# Substitutions in a minibinder against a Chloroflexota thioredoxin-like fold protein

Target sequence: MKIEILGTGCYKCIQLESLIHEVLRDVRRTDVEIQRIDNERAIRKFMPLDEIPGLIIDGHLVSTARIPDRATLVDWLGTKLEA

Starting binder sequence: SLRPLTRSDRRLRRRFLRMMRRKWELFDEMDASLDRNGLLEEYKDMPLDELFQTPAAEKVPAEIIRELRELHREVRREARELRRRLEERARARQ

Here is the predicted structure of the unmutated complex.
């Protein structure tokens, strides 16, 4: 599983990253690569910059402009939802 | 887990967001200038730090490049410092 966090290092971006790490630990998920994408030109290929943070899971943009709640992240990261 | 933002942190976040919005305005002005010079397609995917070191930067008005460099540096410094503080607190909690 590959997780990409789209953000320029704002507080919400750091909160999202921290929450993802907590959820992955709680659901005992391993073999997950987490990458930060903080280059504005790269971010603009996926979403408007004013909608940071963005979250990409296995190439799919699943969230923008918010930190998903913990239950949602548990659902996405703890199960085999889609390939 | 991260603690709620303090009152001081909320003031810093508002200033950071204002700098980010100004940086993005200059980003758009830079791209418009590159486009007028026929360079946008070649450089649109290049990171700012790399672009600043190319001849393309000479085709953009100097005041735009100067302010964009400053904001890029300031925004990156503040983001790095915030991350450092949060990581330090998480480590000390152990």

The target is a thioredoxin-like fold domain-containing protein from Chloroflexota, possibly a single domain of it, and the binder is a helical design of 94 residues. All structures and binding outcomes described here are computed predictions, not assay results.

The site has two main regions. In one, the target's Thr8–Gly9–Cys10 loop leads into a helix bearing Tyr11, Ile14, Gln15 and Glu17. In the other, the target presents the charged helical residues Glu40, Arg41, Arg44 and Lys45 beside a loop carrying Leu49, Asp50 and Ile52.

Each candidate is made from, and compared with, the best design so far, called the template. Target residues are identified as such; all others belong to the binder.

(1) Binding under Lys23Leu and Trp24Arg is predicted to be severely impaired. In the template's first helix, Lys23 forms a salt bridge with target Glu40, and Trp24 rests against target Leu49, Asp50 and Ile52. The candidate has no reliable modelled placement. Losing a charge pair and a broad aromatic surface together could explain this, but their shares cannot be separated.

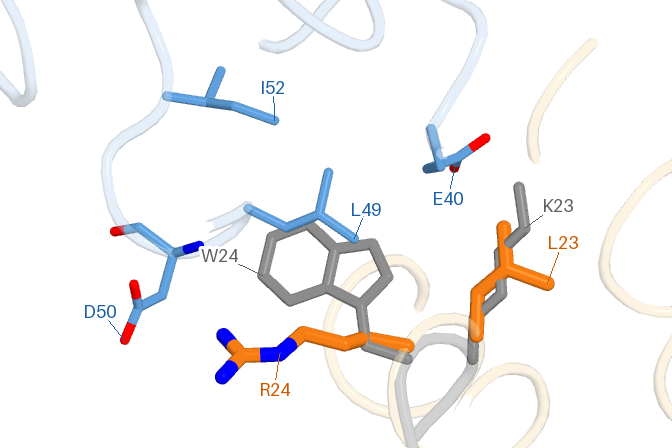
Lys23Leu and Trp24Arg overlaid on the template's pose near target Glu40, Leu49, Asp50 and Ile52, with old side chains gray, new ones orange and target residues blue. Each close-up shows one of several predicted models, with close polar atoms joined by dashes; a bond that most other predictions lack is treated as absent in the text.

(2) Phe27Met pushes predicted binding sharply upward. Phe27, in the first helix, contacts target Glu40, Arg41 and Arg44, whereas methionine retains only the first of these. Lys23 and Trp24 now pack against target Glu40, and Trp24 also hydrogen-bonds to it. The slimmer, flexible side chain may let these neighbours settle, outweighing the loss of the Asp28 salt bridge to target Arg44 and the Pro47 contact with target Asn39. This candidate becomes the template.

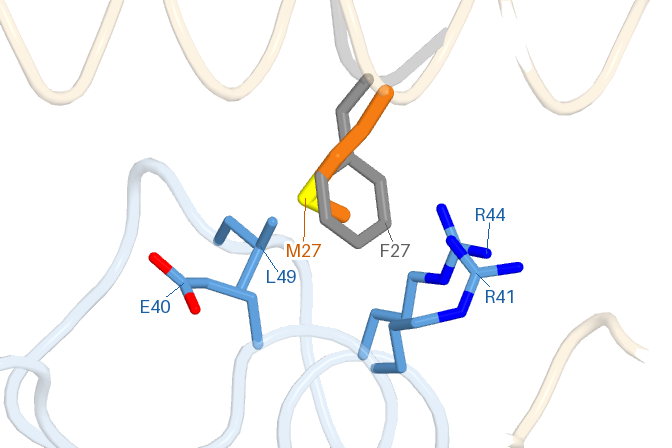
Phe27Met with target Glu40, Arg41, Arg44 and Leu49.

(3) For the Met20Val variant, computed affinity holds steady. Met20 reaches from the first helix to target Thr8 and Ile52. The shorter valine touches only the threonine, suggesting that the extra reach adds little. The template keeps methionine.

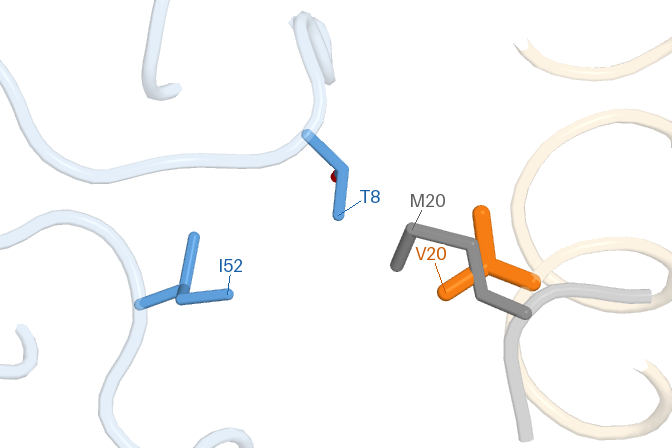
Met20Val with target Thr8 and Ile52.

(4) Leu82Asp is expected to impair binding greatly. Leu82, in the fifth helix, lies against target Tyr11 and Ile14, and aspartate keeps only the tyrosine contact. Phe16 also loses target Gly9, and Trp24 loses its hydrogen bond and packing with target Glu40. A carboxylate is probably costly to bury against this hydrophobic patch. Leucine is retained.

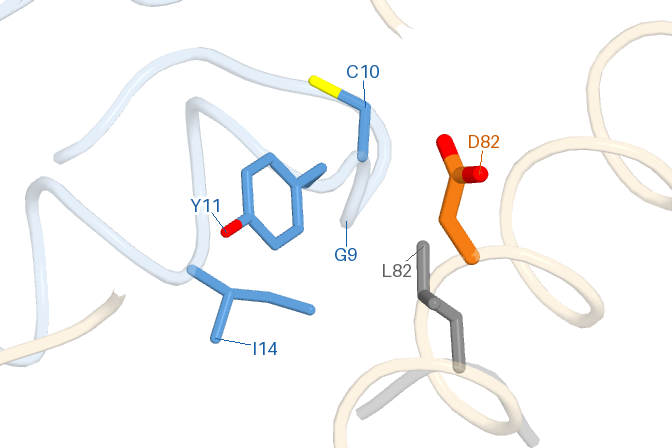
Leu82Asp with target Gly9, Cys10, Tyr11 and Ile14.

(5) The binder carrying Phe16Gln and Met30Asp falls far below the template in predicted binding. In the first helix, Phe16 covers target Gly9 and Cys10, while Met30 only grazes target Arg41. No dependable complex emerges for the candidate. Both substitutions replace nonpolar side chains with polar ones, and either could disturb the interface or the binder's own fold.

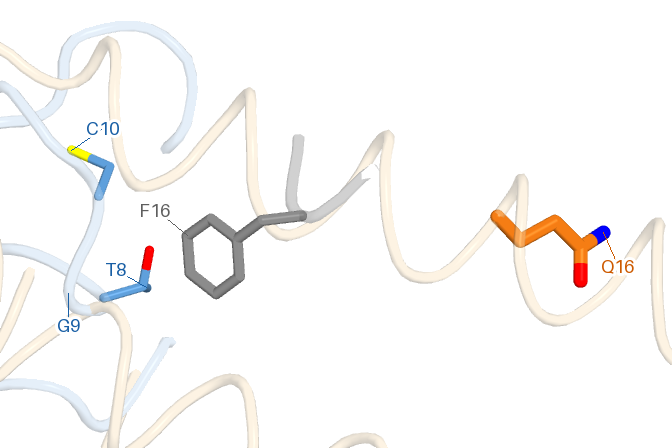
Phe16Gln overlaid on the template's pose near target Thr8, Gly9 and Cys10.

(6) With Arg13Trp and Asp28Tyr, modelled binding weakens. Both lie in the first helix. Tryptophan keeps the Arg13 contact with target Tyr11 and adds target Cys10. Asp28 has only marginal contact with target Arg44, and tyrosine merely brushes target Arg44 and Leu49. These contacts do not explain the decline, and neither substitution is kept.

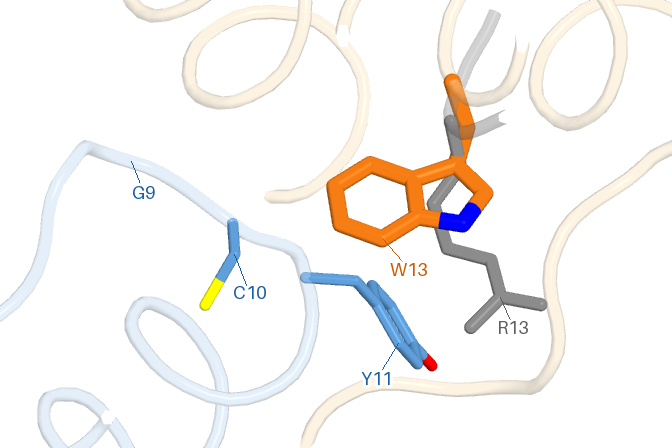
Arg13Trp with target Gly9, Cys10 and Tyr11.

(7) Predicted binding under Leu2Met is preserved. Leu2, in the N-terminal loop, touches target Ile14 and Gln15, while methionine touches only the latter. This loop appears to tolerate some change in hydrophobic shape. The template is unchanged.

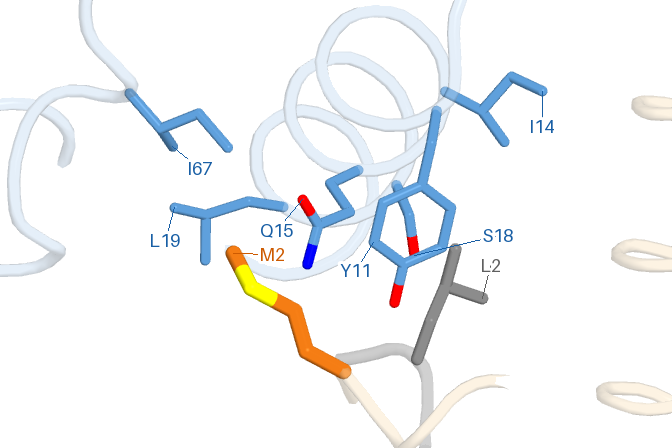
Leu2Met with target Tyr11, Ile14, Gln15 and Ser18.

(8) Together, Met30Glu and Arg83Asp push computed binding steeply downward. Met30 scarcely reaches target Arg41, but Arg83, in the fifth helix, packs against target Ile14 and Arg36, despite the latter's like charge, and pairs with target Glu17. The candidate cannot be placed with confidence. Aspartate would face that glutamate with a negative charge, a plausible cause, although Met30Glu may also contribute.

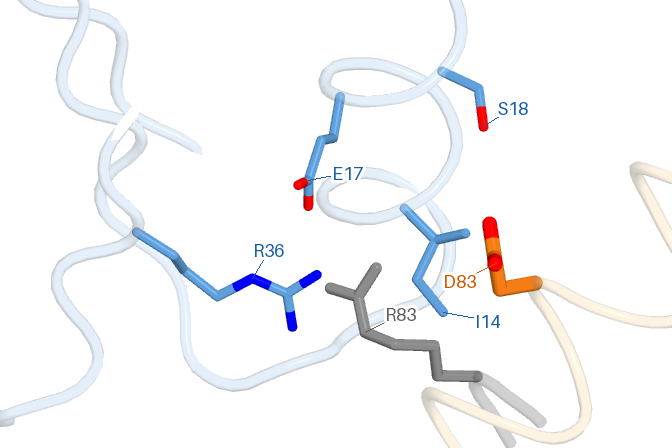
Arg83Asp with target Ile14, Glu17, Ser18 and Arg36.

(9) For the Met46Ile variant, predicted affinity declines. Either residue at this loop position makes a backbone hydrogen bond to target Arg41. Asp28 regains its salt bridge to target Arg44, but the Lys44 backbone bond to that arginine disappears, as does the Trp24 hydrogen bond to target Glu40. The β-branched side chain may shift the loop and the binder's seating. Methionine stays.

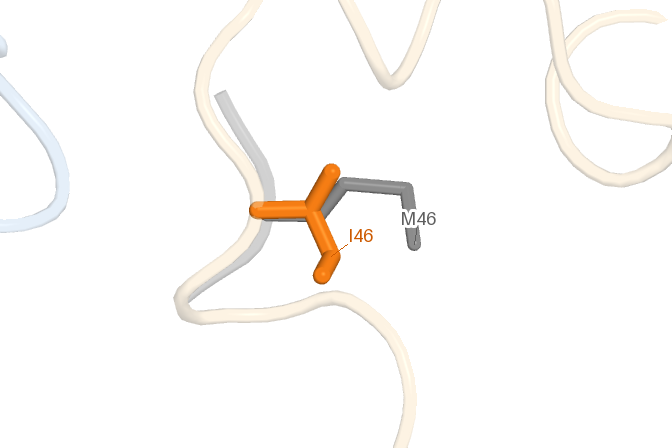
Met46Ile, with no target residue near enough to be drawn.

(10) Arg3Ala with Phe16Leu is expected to improve binding. Arg3, in the N-terminal loop, makes a backbone hydrogen bond to target Tyr11, which alanine hardly contacts. Leu16 only skims target Gly9 and Cys10, where phenylalanine packs closely. The reduced contacts do not account for the gain, and neither substitution can be credited alone. Both enter the template.

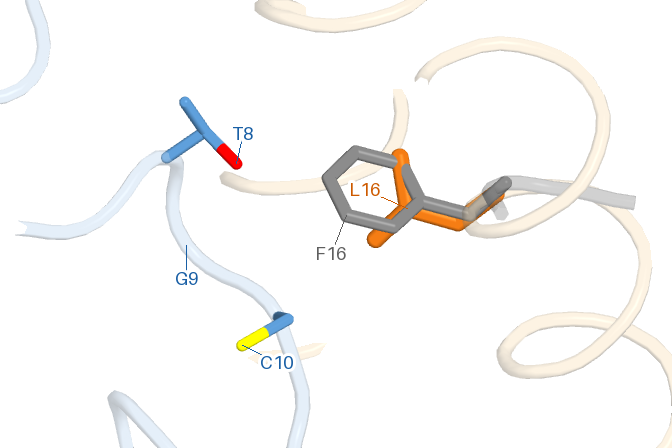
Phe16Leu with target Thr8, Gly9 and Cys10.

(11) The binder carrying Leu2Phe matches the template in modelled binding. Leu2 now contacts target Ile14, Gln15 and Ser18, whereas phenylalanine keeps only the glutamine. As with methionine, the lost contacts seem to matter little. Leucine remains.

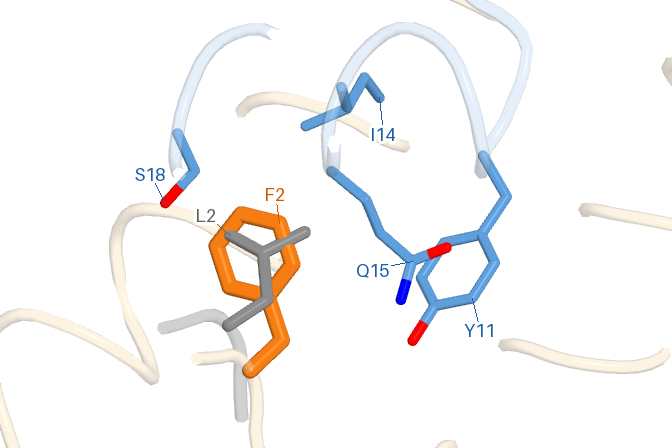
Leu2Phe with target Tyr11, Ile14, Gln15 and Ser18.

(12) With Trp24Glu and Met46Glu, predicted binding weakens drastically. In the template, Trp24 hydrogen-bonds to target Glu40 and packs against target Glu40, Leu49, Asp50 and Ile52, while the Met46 backbone bonds to target Arg41. The candidate yields no trustworthy binding geometry. Loss of the indole ring is a likely cause, though this pair does not isolate it.

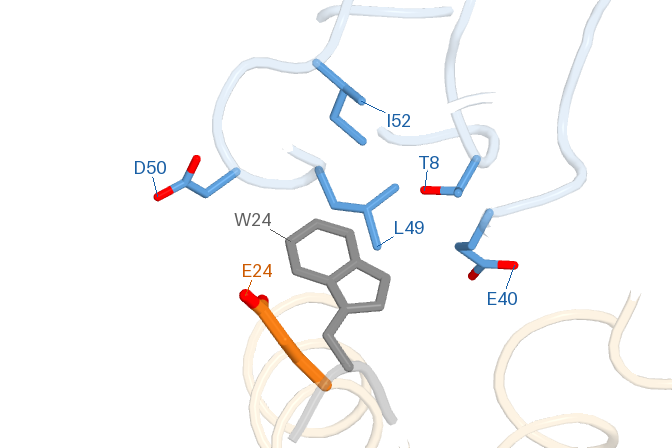
Trp24Glu overlaid on the template's pose near target Glu40, Leu49, Asp50 and Ile52.

(13) Binding under Asp31Trp is computed to be strongly impaired. Asp31, in the first helix, forms salt bridges with both target Arg41 and Arg44. With tryptophan there, the binder's placement becomes uncertain. A bulky neutral ring cannot replace these charge pairs and may also crowd the arginines. Aspartate is retained.

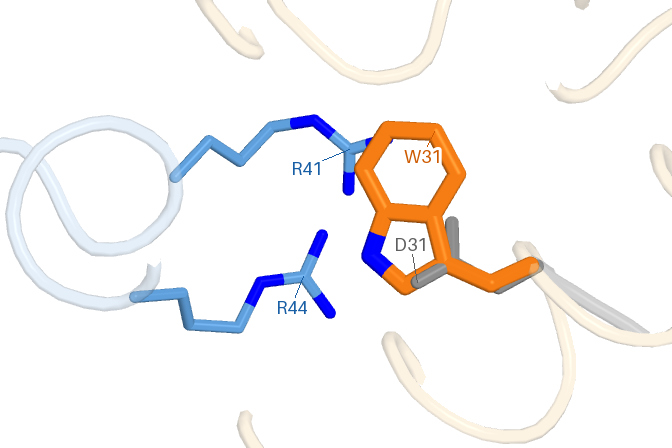
Asp31Trp overlaid on the template's pose near target Arg41 and Arg44.

(14) Trp24Glu alone pushes predicted binding far downward. Again no reliable complex is obtained, so Met46Glu is not needed for a loss of the kind seen in candidate 12. Glutamate lacks the indole's broad surface for target Leu49 and Ile52 and its hydrogen-bond donor for target Glu40. It may also be repelled by target Glu40 and Asp50.

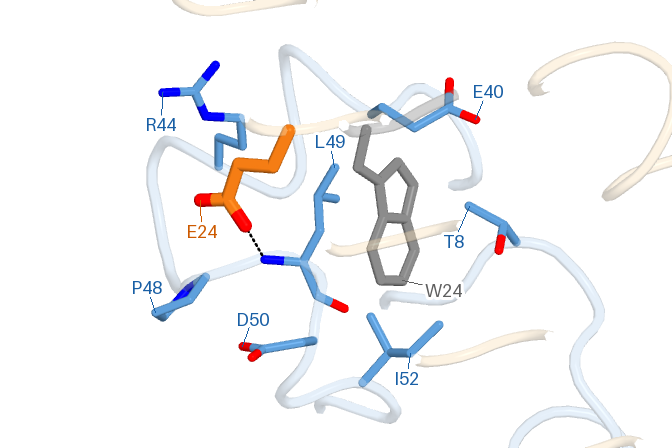
Trp24Glu with target Glu40, Arg44, Leu49, Asp50 and Ile52.

(15) For the Lys44Leu variant, modelled affinity is essentially unchanged. This loop residue hydrogen-bonds to target Arg41 and Arg44 through its backbone, and leucine does the same, which probably explains the tolerance. Lys23 loses its packing against target Glu40 without evident cost. The substitution is not carried forward.

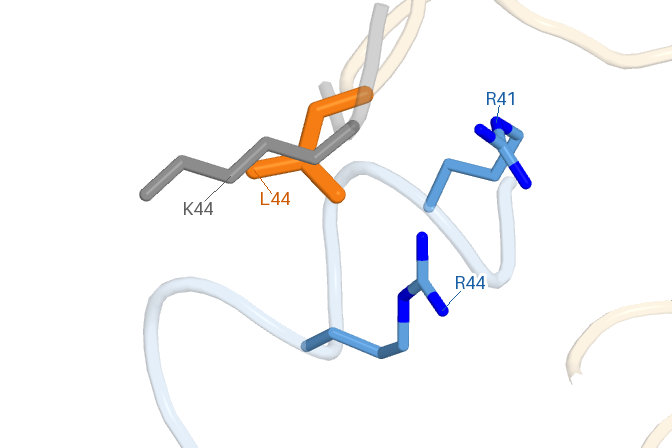
Lys44Leu with target Arg41 and Arg44.

(16) Arg13Asn is predicted to improve binding. Asparagine preserves the packing against target Tyr11 and adds a hydrogen bond to that residue's backbone. Leu17 and Leu82 also gain contact with target Cys10. The short amide may anchor the first helix while letting nearby hydrophobic residues approach more closely. This candidate becomes the template.

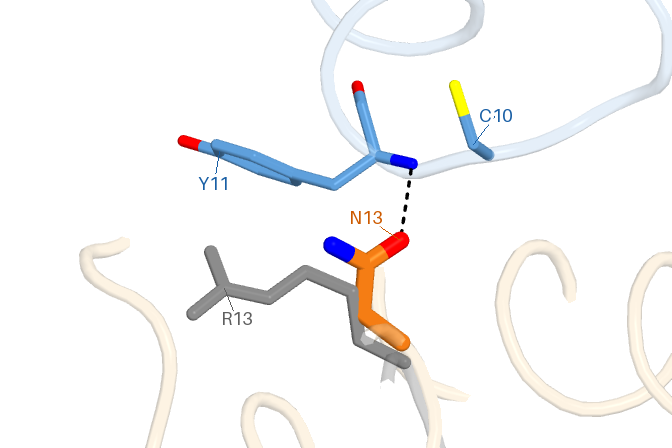
Arg13Asn with target Cys10 and Tyr11.

(17) The binder carrying Leu16Gln and Asp28Gln underperforms the template in computed binding. Gln16 packs against target Cys10, which Leu16 only grazes, but Leu17 and Leu82 lose their contacts with that cysteine. Asp28 forms a salt bridge with target Arg44 in this template, whereas Gln28 has no persistent partner on the target. Either loss could be responsible, and the template stands.

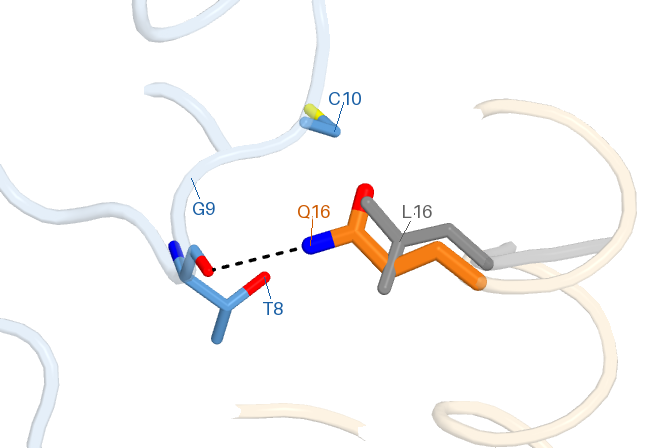
Leu16Gln with target Thr8, Gly9 and Cys10.

(18) With Asp45Ser and Leu51Phe, predicted binding holds steady. Loop residue Asp45 rests against target Lys45, while serine only brushes target Arg41 and Lys45. In the third helix, phenylalanine gives up the faint contact of Leu51 with target Arg41. The Tyr43 backbone bond and Leu48 contact to that arginine also lapse, as does Trp24 packing against target Glu40. The contacts do not show why these losses are tolerated. Neither substitution is adopted.

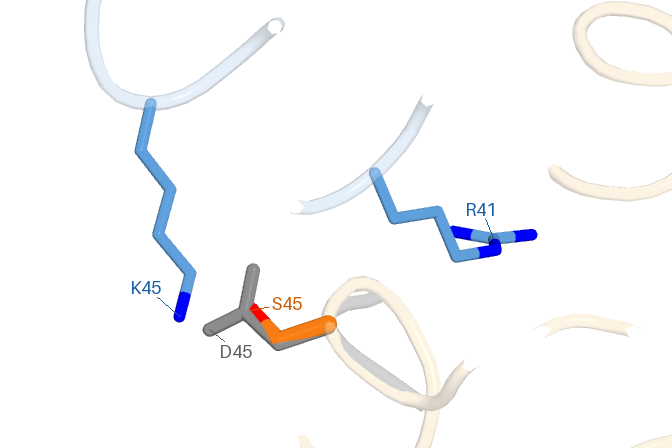
Asp45Ser with target Arg41 and Lys45.

(19) Modelled binding under Leu51Ile is preserved. Isoleucine packs against target Arg41, which leucine scarcely reaches, but this peripheral contact appears to add little. The template is unchanged.

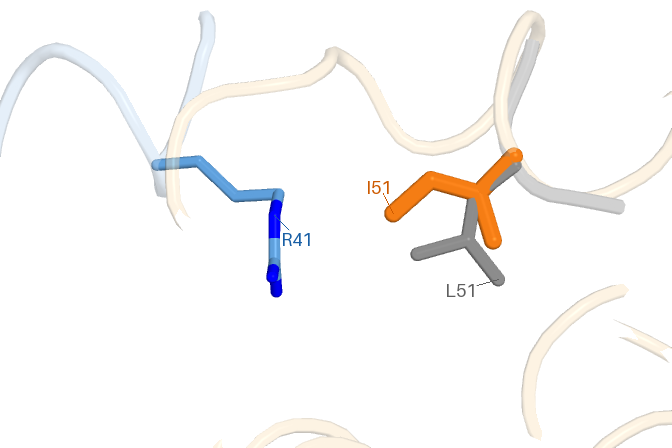
Leu51Ile with target Arg41.

The best design overall is candidate 16, which carries Arg3Ala, Arg13Asn, Phe16Leu and Phe27Met. It is predicted to bind far better than the starting design, and its interface is modelled with confidence.

Final binder sequence: SLAPLTRSDRRLNRRLLRMMRRKWELMDEMDASLDRNGLLEEYKDMPLDELFQTPAAEKVPAEIIRELRELHREVRREARELRRRLEERARARQ

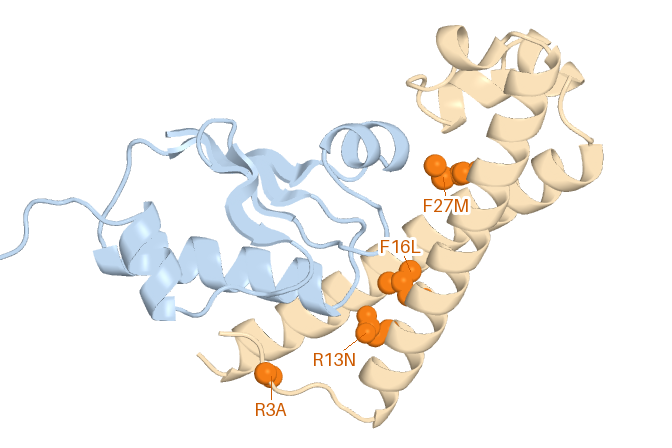
The final complex, with the target pale blue, the binder pale orange and side chains that differ from the start as orange spheres.

Around the target's charged helix, the predictions favor tryptophan at binder position 24, spanning target Glu40, Leu49, Asp50 and Ile52, and aspartate at 31, pairing with target Arg41 and Arg44. Between them, flexible methionine is strongly preferred to phenylalanine at 27. The binder's adjoining loop hydrogen-bonds through its backbone and accepts leucine at 44, yet methionine fares better than isoleucine at 46.

Around target Cys10, Tyr11 and Ile14, the predictions favor hydrophobic leucine at binder position 82 and a short, hydrogen-bonding asparagine at 13. Ala3 and Leu16 are supported as a pair. The salt bridges from Lys23, Asp28 and Arg83 to target Glu40, Arg44 and Glu17, respectively, seem worth keeping, although each is altered only alongside another substitution. Binder positions 2, 20, 45 and 51 tolerate the replacements examined without predicted gain.

The changes most clearly disfavored are an acidic side chain at 24 or 82 and a bulky neutral ring in place of Asp31. Glutamine at 16 and acidic residues at 30 also warrant caution, though that evidence comes only from paired substitutions.